The target is small nuclear ribonucleoprotein G from amniotes, one of the Sm proteins of the spliceosome. The site lies mostly on its β-strands, where nonpolar side chains sit among charged ones, and the binder is a nanobody (VHH).

Target sequence: MSKAHPPELKKFMDKKLSLKLNGGRHVQGILRGFDPFMNLVIDECVEMAPGGQQNNIGMVVIRGNSIIMLEALERV

Starting nanobody: QLQLVESGGGLVQAGGSMRLSCAASGTISDYLPGWHRQAPGKQRELVAKIFYDFIKYDDSVKGRFTISRDNTKNTVYLQMNSLKVEDTAVYYCAAGEYDGGVETYWGQGTQVTVSS

Predicted complex (target, then binder):
């Protein structure tokens, strides 16, 4: 699946992102870092459950291969 | 299942240095590794985390401690300089799974004792 390149990710540093993941998972959080394979360190990560429930999962690494869509929720 | 083994702890005089090592049974770069510590009677607290170019330190150790990794050895290090008595604690290596929550795997811990 098409994903942002690392230089494009740099402009998203410290910005709140919305991520659509494999398996219908949806998370939001703040981009704190990334590697060349688009694996992301997401801080204050919240998982958006079906029915509107939000689960705080803290700081995590999201695998690049799991990302279907990435969207900034604030100006970059 | 990832297993983590700490080493390098011991007794050191205040102002001294010590290097901790955390050997992993698998590819440590597939996880978000870091160091935590727990002093007697206190809650376990984060010391440092590392992922690629991202590094986070607790404010109490910034400028004194350095986290690093050697992916060819599946090992994460904590170099501790200018040690203080307050750094006395059991130090734990820990790692979180990709796409998971907080720390999933923990080592058994290694004691660091800083004497004045």
């Amino acid at each position: 699946m098409s994903k942002a390149h690392p230089p494009e990710l740099k402009k998203f540093m410290d910005k709140k992102l919305s991520l659509k993941l494999n398996g219908g998972r949806h998370v939001q959080g703040i981009l704190r870092g990334f590697d060349p394979f688009m694996n992301l360190v997401i801080d204050e990560c919240v998982e958006m459950a079906p029915g509107g429930q939000q689960n705080n999962i803290g700081m995590v690494v999201i695998r690049g291969n799991s990302i279907i869509m990435l969207e900034a929720l604030e100006r970059v | 299942q990832l297993q983590l083994v700490e080493s390098g702890g011991g007794l050191v005089q205040a102002g001294g240095s010590m290097r901790l090592s955390c050997a992993a049974s698998g590819t440590i770069s597939d996880y978000l590794p870091g160091w935590h510590r727990q002093a007697p009677g206190k809650q376990r607290e984060l010391v440092a985390k590392i992922f690629y170019d991202f590094i986070k330190y607790d404010d109490s150790v910034k400028g004194r401690f350095t986290i690093s990794r050697d992916n060819t050895k599946n090992t994460v290090y904590l170099q501790m300089n200018s040690l203080k008595v307050e750094d006395t604690a059991v130090y734990y290596c820990a790692a979180g799974e990709y796409d998971g929550g907080v720390e999933t795997y923990w080592g058994q811990g290694t004691q660091v004792t800083v004497s004045s």

All structures and binding outcomes here are computed predictions, and none has been measured. Residues are numbered sequentially along each chain, without an antibody numbering scheme.

At the outset, the nanobody's Leu32 in CDR1 and Phe51, Phe54 and Lys56 in CDR2 together cover the target's Val41, Met59 and Val61. From CDR3, Asp99 hydrogen-bonds to the target's Arg25, Val61, Arg63 and Ser66. Each round mutates the best design so far, called the reference, and is judged against it.

The first round combines Y52S in CDR2 with Y98L in CDR3. Tyr52 rests on the target's Asp35 and Pro36, and Tyr98 on its Val61 and Arg63. Predicted affinity rises, and both mutations are carried forward. Ser52 makes no lasting contact, while Leu98 keeps both of the tyrosine's partners. The binder's Phe51 and Phe54 shift their contacts, and its Lys49 gains a hydrogen bond to the backbone of target Met59. Smaller side chains may let the loops settle more favorably, though neither mutation can be credited alone.

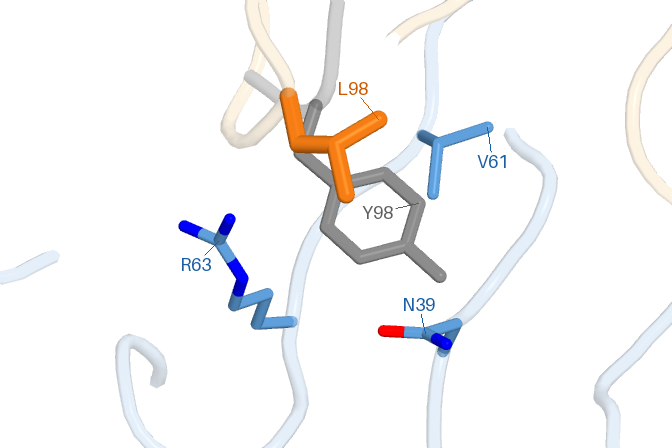
Y98L is shown with the old side chain in gray, the new one in orange, and target Asn39, Val61 and Arg63 in blue. Throughout, dashed lines are the polar contacts of just the one model drawn; some don't hold up in repeat predictions, and the text doesn't count them.

Round two makes D99Y and G100I in CDR3. Asp99 now has a salt bridge to target Arg63 besides its hydrogen bonds, and Gly100 pairs backbone to backbone with target Val61. Predicted affinity falls sharply, so the reference stands. The variant cannot be placed reliably on the target, perhaps because two bulky side chains obstruct the close approach that backbone pairing requires.

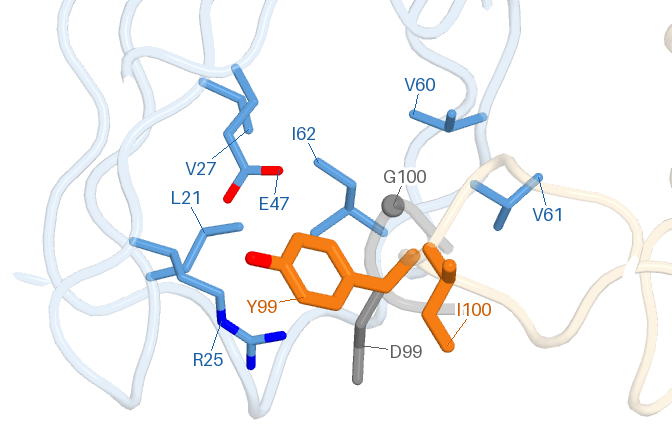
D99Y and G100I appear with target residues including Arg25, Val60 and Val61.

In round three, I55T alters a CDR2 residue with no persistent contact, and V102E replaces a CDR3 valine lying against target Ile57. Predicted affinity rises, making this variant the reference. Neither new residue holds a contact, the binder's Gly100 loses its backbone bond to target Val61, and its Phe54 leaves target Phe34. The contacts do not explain the gain.

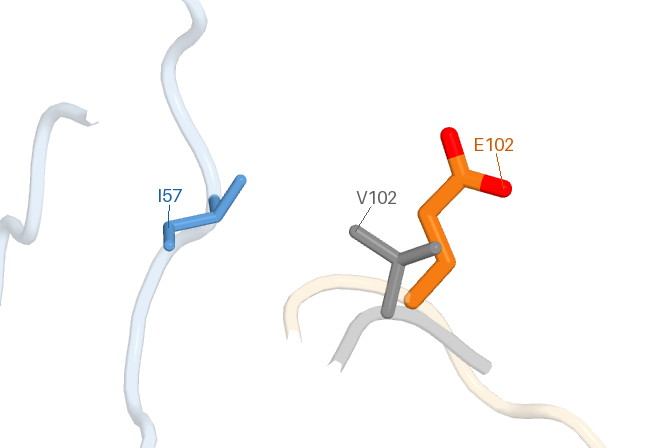
V102E is drawn beside target Ile57.

Round four brings L32V, L98I, D99E and G101L. On the target, Leu32 spans Met59, Val60 and Val61, Leu98 meets Val61 and Arg63, Asp99 holds its hydrogen bonds, and Gly101 grazes Ile57 and Val60. The result is a fall in predicted affinity, and the set is dropped. Ile98 keeps its partners, Leu101 reaches target Ile57, and Glu99 trades the backbone bond to target Arg25 for a salt bridge. Val32 touches only target Val61. Thinner packing there, or the longer acid at 99, may outweigh the added contacts.

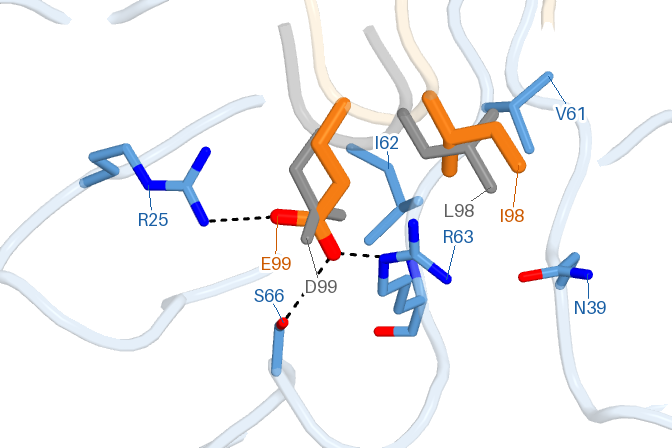
D99E and L98I are shown with target Arg25, Val61, Ile62, Arg63 and Ser66.

Round five tries L32E, F54L, D99L and G100L. Leu32 and Asp99 have the contacts just described, Phe54 lies on the target's Arg32, Gly33 and Val41, and Gly100 skims its Arg25 and Val60. Predicted affinity falls steeply, and no dependable binding mode emerges. Glu32 would put a charge against nonpolar side chains, and Leu99 has no side-chain oxygen to accept a hydrogen bond, so either could contribute.

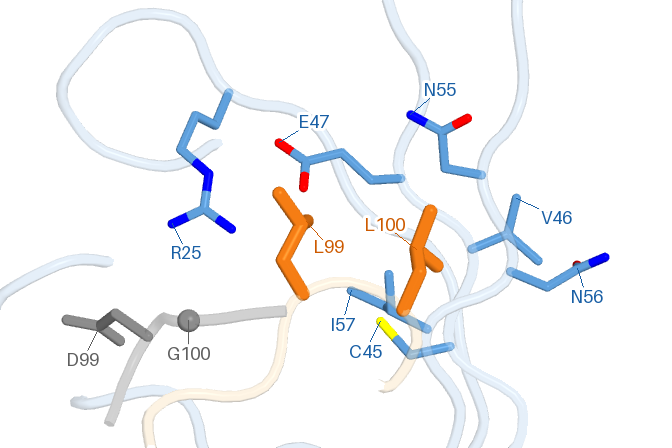
D99L and G100L are overlaid on the reference pose, near target Arg25, Glu47 and Ile57.

The sixth round replaces two CDR3 glycines through G96T and G100D. Gly96 has no regular partner, and Gly100 only brushes target Arg25 and Val60. Predicted affinity falls, leaving the reference in place. Thr96 gains no contact. Asp100 forms a salt bridge with target Arg25 but also approaches target Glu47, and the backbone of the binder's Asp99 loses its bond to that arginine. In this arrangement of the loop, repulsion and the lost bond probably cost more than the ion pair returns.

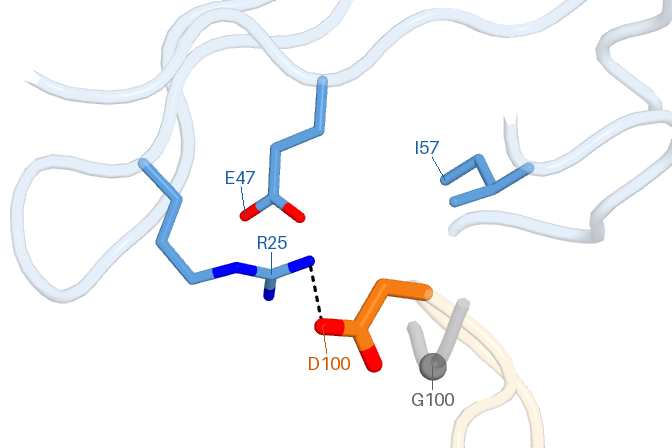
G100D is seen with target Arg25, Glu47 and Ile57.

Round seven introduces K49Q, F51Y, F54Q and D99Q. Lys49 bonds to the backbone of target Met59, Phe51 sits against target Asn39 and Val61, Phe54 covers the patch around target Val41, and Asp99 supplies its polar network. A large fall in predicted affinity follows, with no trustworthy placement of the nanobody. Losing aromatic packing and two charged groups together is a plausible cause, but their shares cannot be separated.

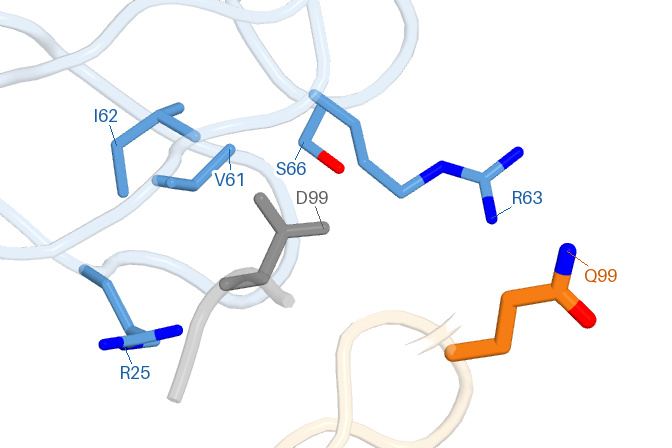
D99Q, superimposed on the reference pose, appears with target Arg25, Val61, Arg63 and Ser66.

Round eight pairs K56Y with L98Q. Lys56 lies along target Met59 and forms a salt bridge with target Asp43, while Leu98 leans on target Val61 and Arg63. Predicted affinity falls a long way. Tyr56 keeps the methionine contact but loses the aspartate, and Gln98 retains both partners and adds a hydrogen bond to the arginine. The missing salt bridge is a likely cost, and a new hydrogen bond often repays little, since both groups must first give up water.

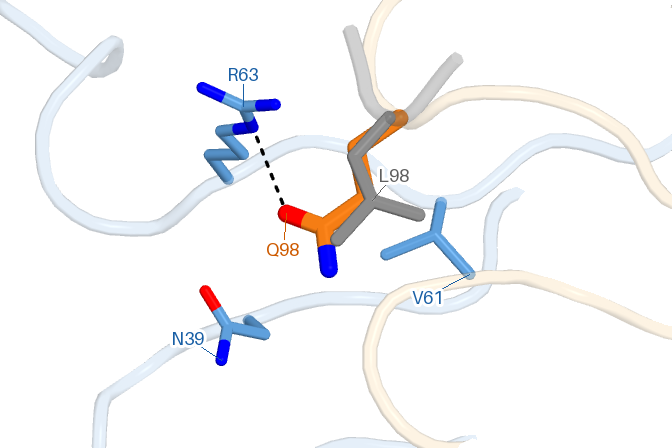
L98Q is pictured with target Asn39, Val61 and Arg63.

In round nine, G96T and T104K change two CDR3 residues that have no stable contact with the target. Predicted affinity holds about level, and the reference is retained. Neither Thr96 nor Lys104 finds a partner, which is consistent with the lack of effect.

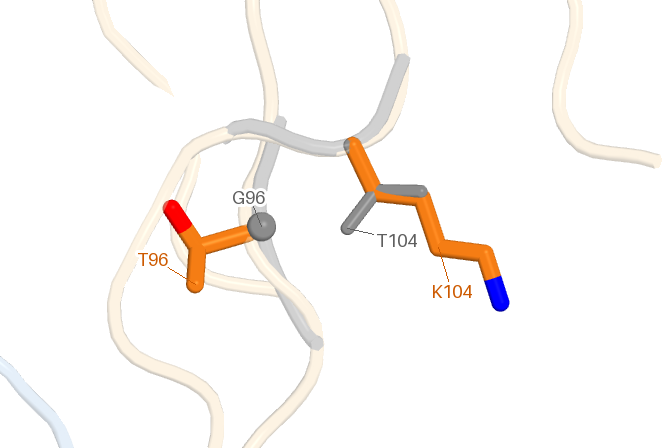
G96T and T104K are shown, with no target residue near enough to draw.

Round ten makes D53E in CDR2 and E103P in CDR3, also at positions without a lasting contact. There is little change in predicted affinity, and the pair is not adopted. Both new residues remain unengaged. The binder's Phe54 loses its contact with target Arg32, suggesting that this particular contact is dispensable here.

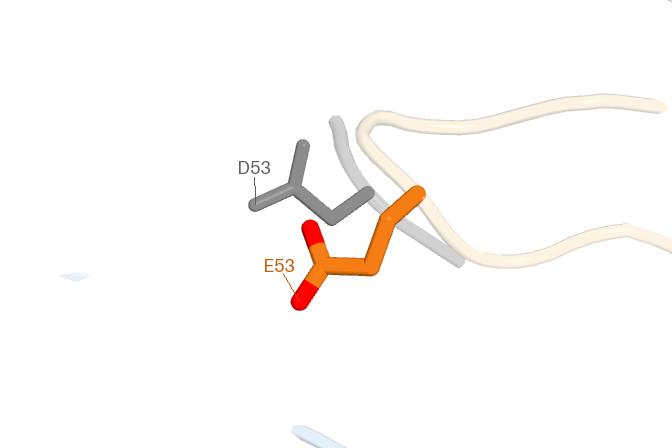
D53E appears without any target residue in drawing range.

Round eleven applies L32W, K49L, F54W and K56R. Leu32, Lys49 and Lys56 all touch target Met59, Lys56 also pairs with target Asp43, and Phe54 lies over target Arg32, Gly33 and Val41. Predicted affinity falls heavily. Trp32 preserves the leucine's contacts and Trp54 bonds to the backbone of target Arg32, but Leu49 scarcely reaches the methionine and Arg56 makes no salt bridge. The loss of both lysines' polar contacts may be responsible; keeping a positive charge does not ensure that it meets its partner.

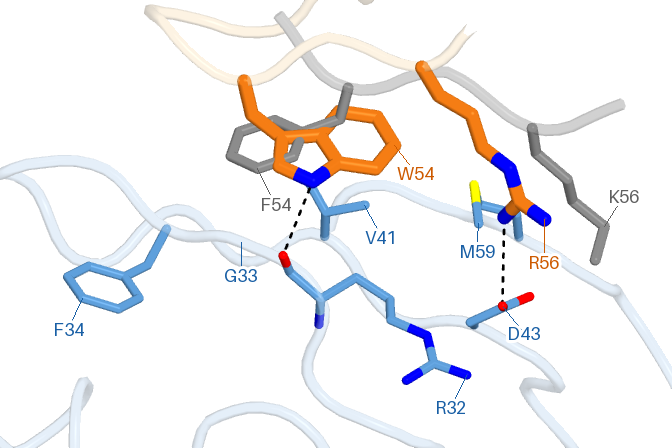
F54W and K56R are drawn with target Arg32, Val41, Asp43 and Met59.

Round twelve tests K56W and G101S. The lysine engages target Asp43 and Met59, whereas the glycine lightly touches target Ile57 and Val60. Predicted affinity falls far below that of the reference. Ser101 remains marginal. Trp56 lies on the methionine without a salt bridge, and the binder's Leu32 and Lys49 no longer pack against that residue. The large indole may crowd out its neighbors as well as removing the charge.

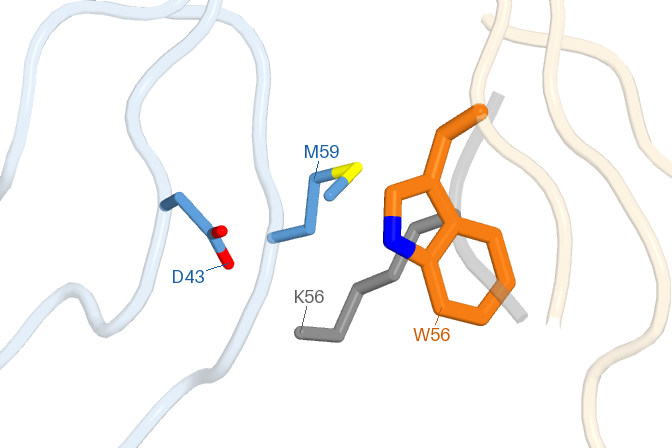
K56W is shown next to target Asp43 and Met59.

Round thirteen adds two acids to CDR3 with L98E and G100D. Leu98 contacts target Val61 and Arg63, and Gly100 lies at the fringe of target Arg25 and Val60. The fall in predicted affinity is severe, and the complex has no well-defined arrangement. Despite the nearby arginines, three consecutive carboxylates at binder positions 98 to 100 may repel one another and be costly to remove from water.

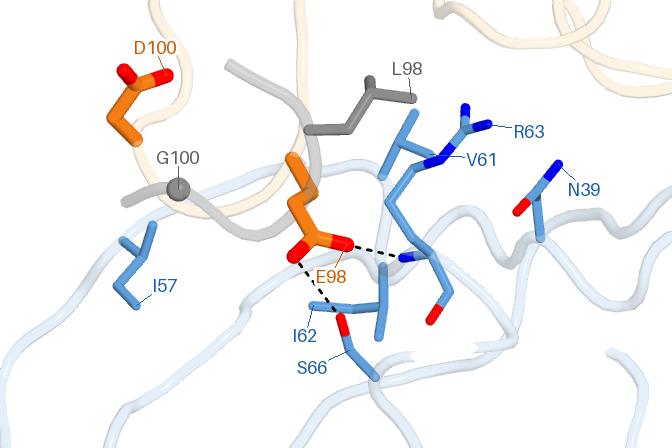
L98E and G100D appear among target Asn39, Ile57, Val61 and Arg63.

In round fourteen, K56I replaces the partner of target Asp43, and D99Q replaces the residue bonded to target Arg25, Val61, Arg63 and Ser66. Predicted affinity falls greatly, and the nanobody's position becomes uncertain. Isoleucine cannot form an ion pair, and glutamine is longer than aspartate and uncharged, so polar anchors in both loops are probably weakened.

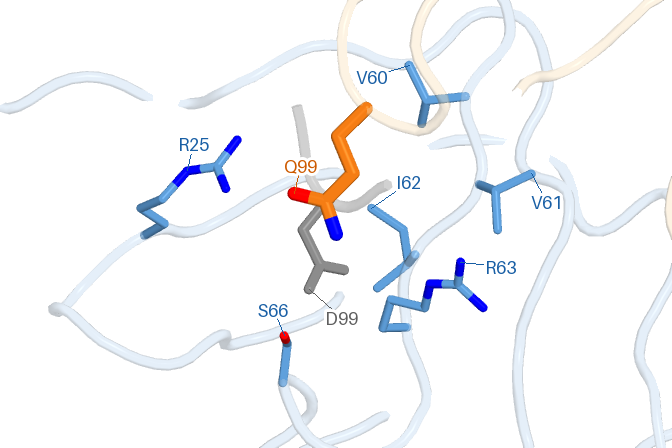
D99Q is seen with target Arg25, Val61, Arg63 and Ser66.

Round fifteen restores the starting tyrosines through S52Y and L98Y. Ser52 has no regular partner, and Leu98 sits on target Val61 and Arg63. Predicted affinity falls by a wide margin. Tyr52 regains target Asp35 and Pro36, Tyr98 adds target Asn39, and the binder's Phe51 touches more of the target, while its Phe54 leaves target Gly33. As in round one, the tyrosine pair seems to impose a less favorable fit, even though it touches more residues.

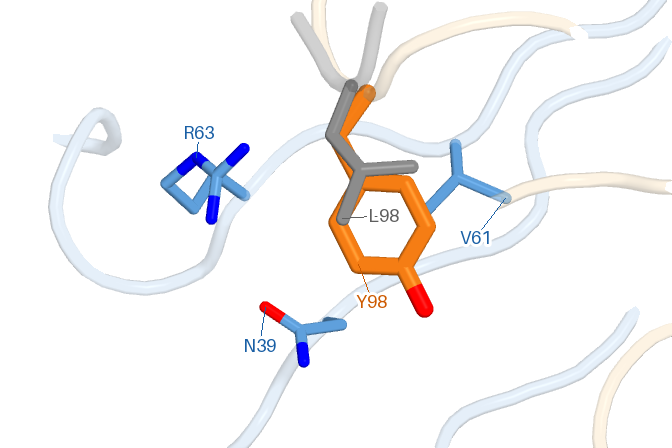
L98Y is drawn alongside target Asn39, Val61 and Arg63.

Round sixteen combines F54L, K56Y, G100Y and G101D. Phe54 covers target Arg32, Gly33 and Val41, Lys56 meets target Asp43 and Met59, and both glycines pass lightly over the area around target Val60. Predicted affinity falls sharply, with no reliable geometry to inspect. Removing the salt bridge and the ring at 54 while adding bulk to CDR3 offers several possible causes.

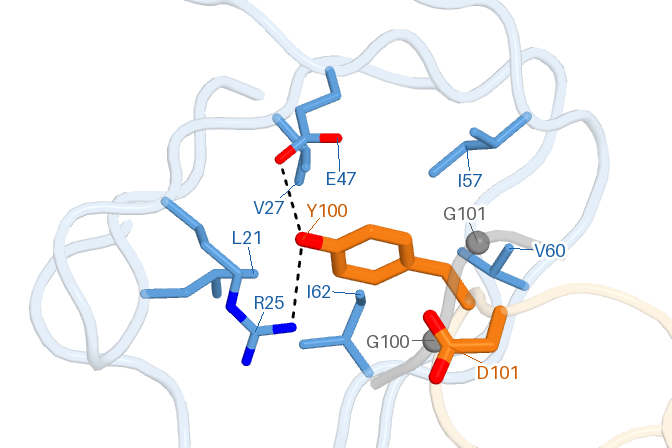
G100Y and G101D are pictured with target Arg25, Glu47, Ile57 and Val60.

Round seventeen makes F51L and D99Y. Phe51 rests against target Asn39 and Val61, and Asp99 ties CDR3 to the segment from target Val61 to Ser66. Predicted affinity falls steeply, and no convincing complex forms. The shared mutation with round two points toward Tyr99 fitting poorly in the aspartate's place, although it is not tested alone.

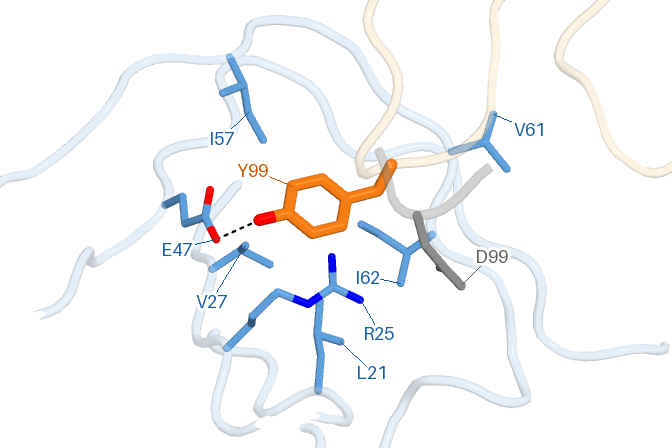
D99Y is shown with target residues including Arg25, Val61 and Ile62.

Round eighteen gathers G96T, G100D, E103P and T104K in CDR3. Of the old residues, only Gly100 has even a glancing contact, with target Arg25 and Val60. Predicted affinity rises, and all four mutations are kept. Thr96, Pro103 and Lys104 hold no contact, and Asp100 merely skims the glycine's neighbors. Unlike in round six, it avoids target Glu47, and the binder's Asp99 keeps its backbone bond to target Arg25. Pro103 and Lys104, the only differences from that variant, may reshape the loop or offset its charge, though direct contacts do not account for the gain.

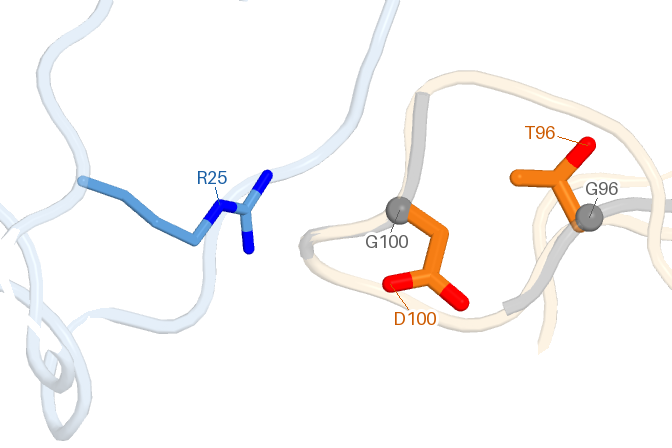
G100D and G96T appear with target Arg25.

This variant is the best overall, with predicted affinity far above that of the start and a confidently modelled interface. It carries Y52S, I55T, G96T, Y98L, G100D, V102E, E103P and T104K.

Final nanobody: QLQLVESGGGLVQAGGSMRLSCAASGTISDYLPGWHRQAPGKQRELVAKIFSDFTKYDDSVKGRFTISRDNTKNTVYLQMNSLKVEDTAVYYCAATELDDGEPKYWGQGTQVTVSS

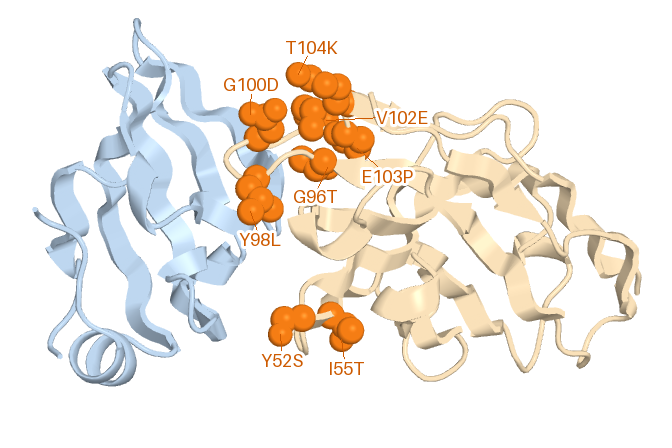
The whole final complex shows the target in pale blue, the binder in pale orange, and the side chains that differ from the start as orange spheres.

The predictions favor a binder that covers the target's Val41, Met59 and Val61 with nonpolar side chains and secures that patch with polar contacts. Leucines at binder positions 32 and 98 and phenylalanines at 51 and 54 provide the cover. Lys49 bonds to the backbone of target Met59, Lys56 pairs with target Asp43, and the short acid Asp99 engages target Arg25, Val61, Arg63 and Ser66 through its backbone and side chain. Every variant that replaces Lys56 or Asp99 loses predicted affinity, even when the charge is conserved, although other mutations always accompany the change.

The predictions disfavor the tyrosine pair at binder positions 52 and 98, where serine and leucine fare better. With the same caution about combined mutations, they also argue against glutamine or glutamate at 98 and bulky side chains at 100. Aspartate at 100 is favored only in a loop that keeps it clear of target Glu47 and leaves the hydrogen bonds of the binder's Asp99 intact.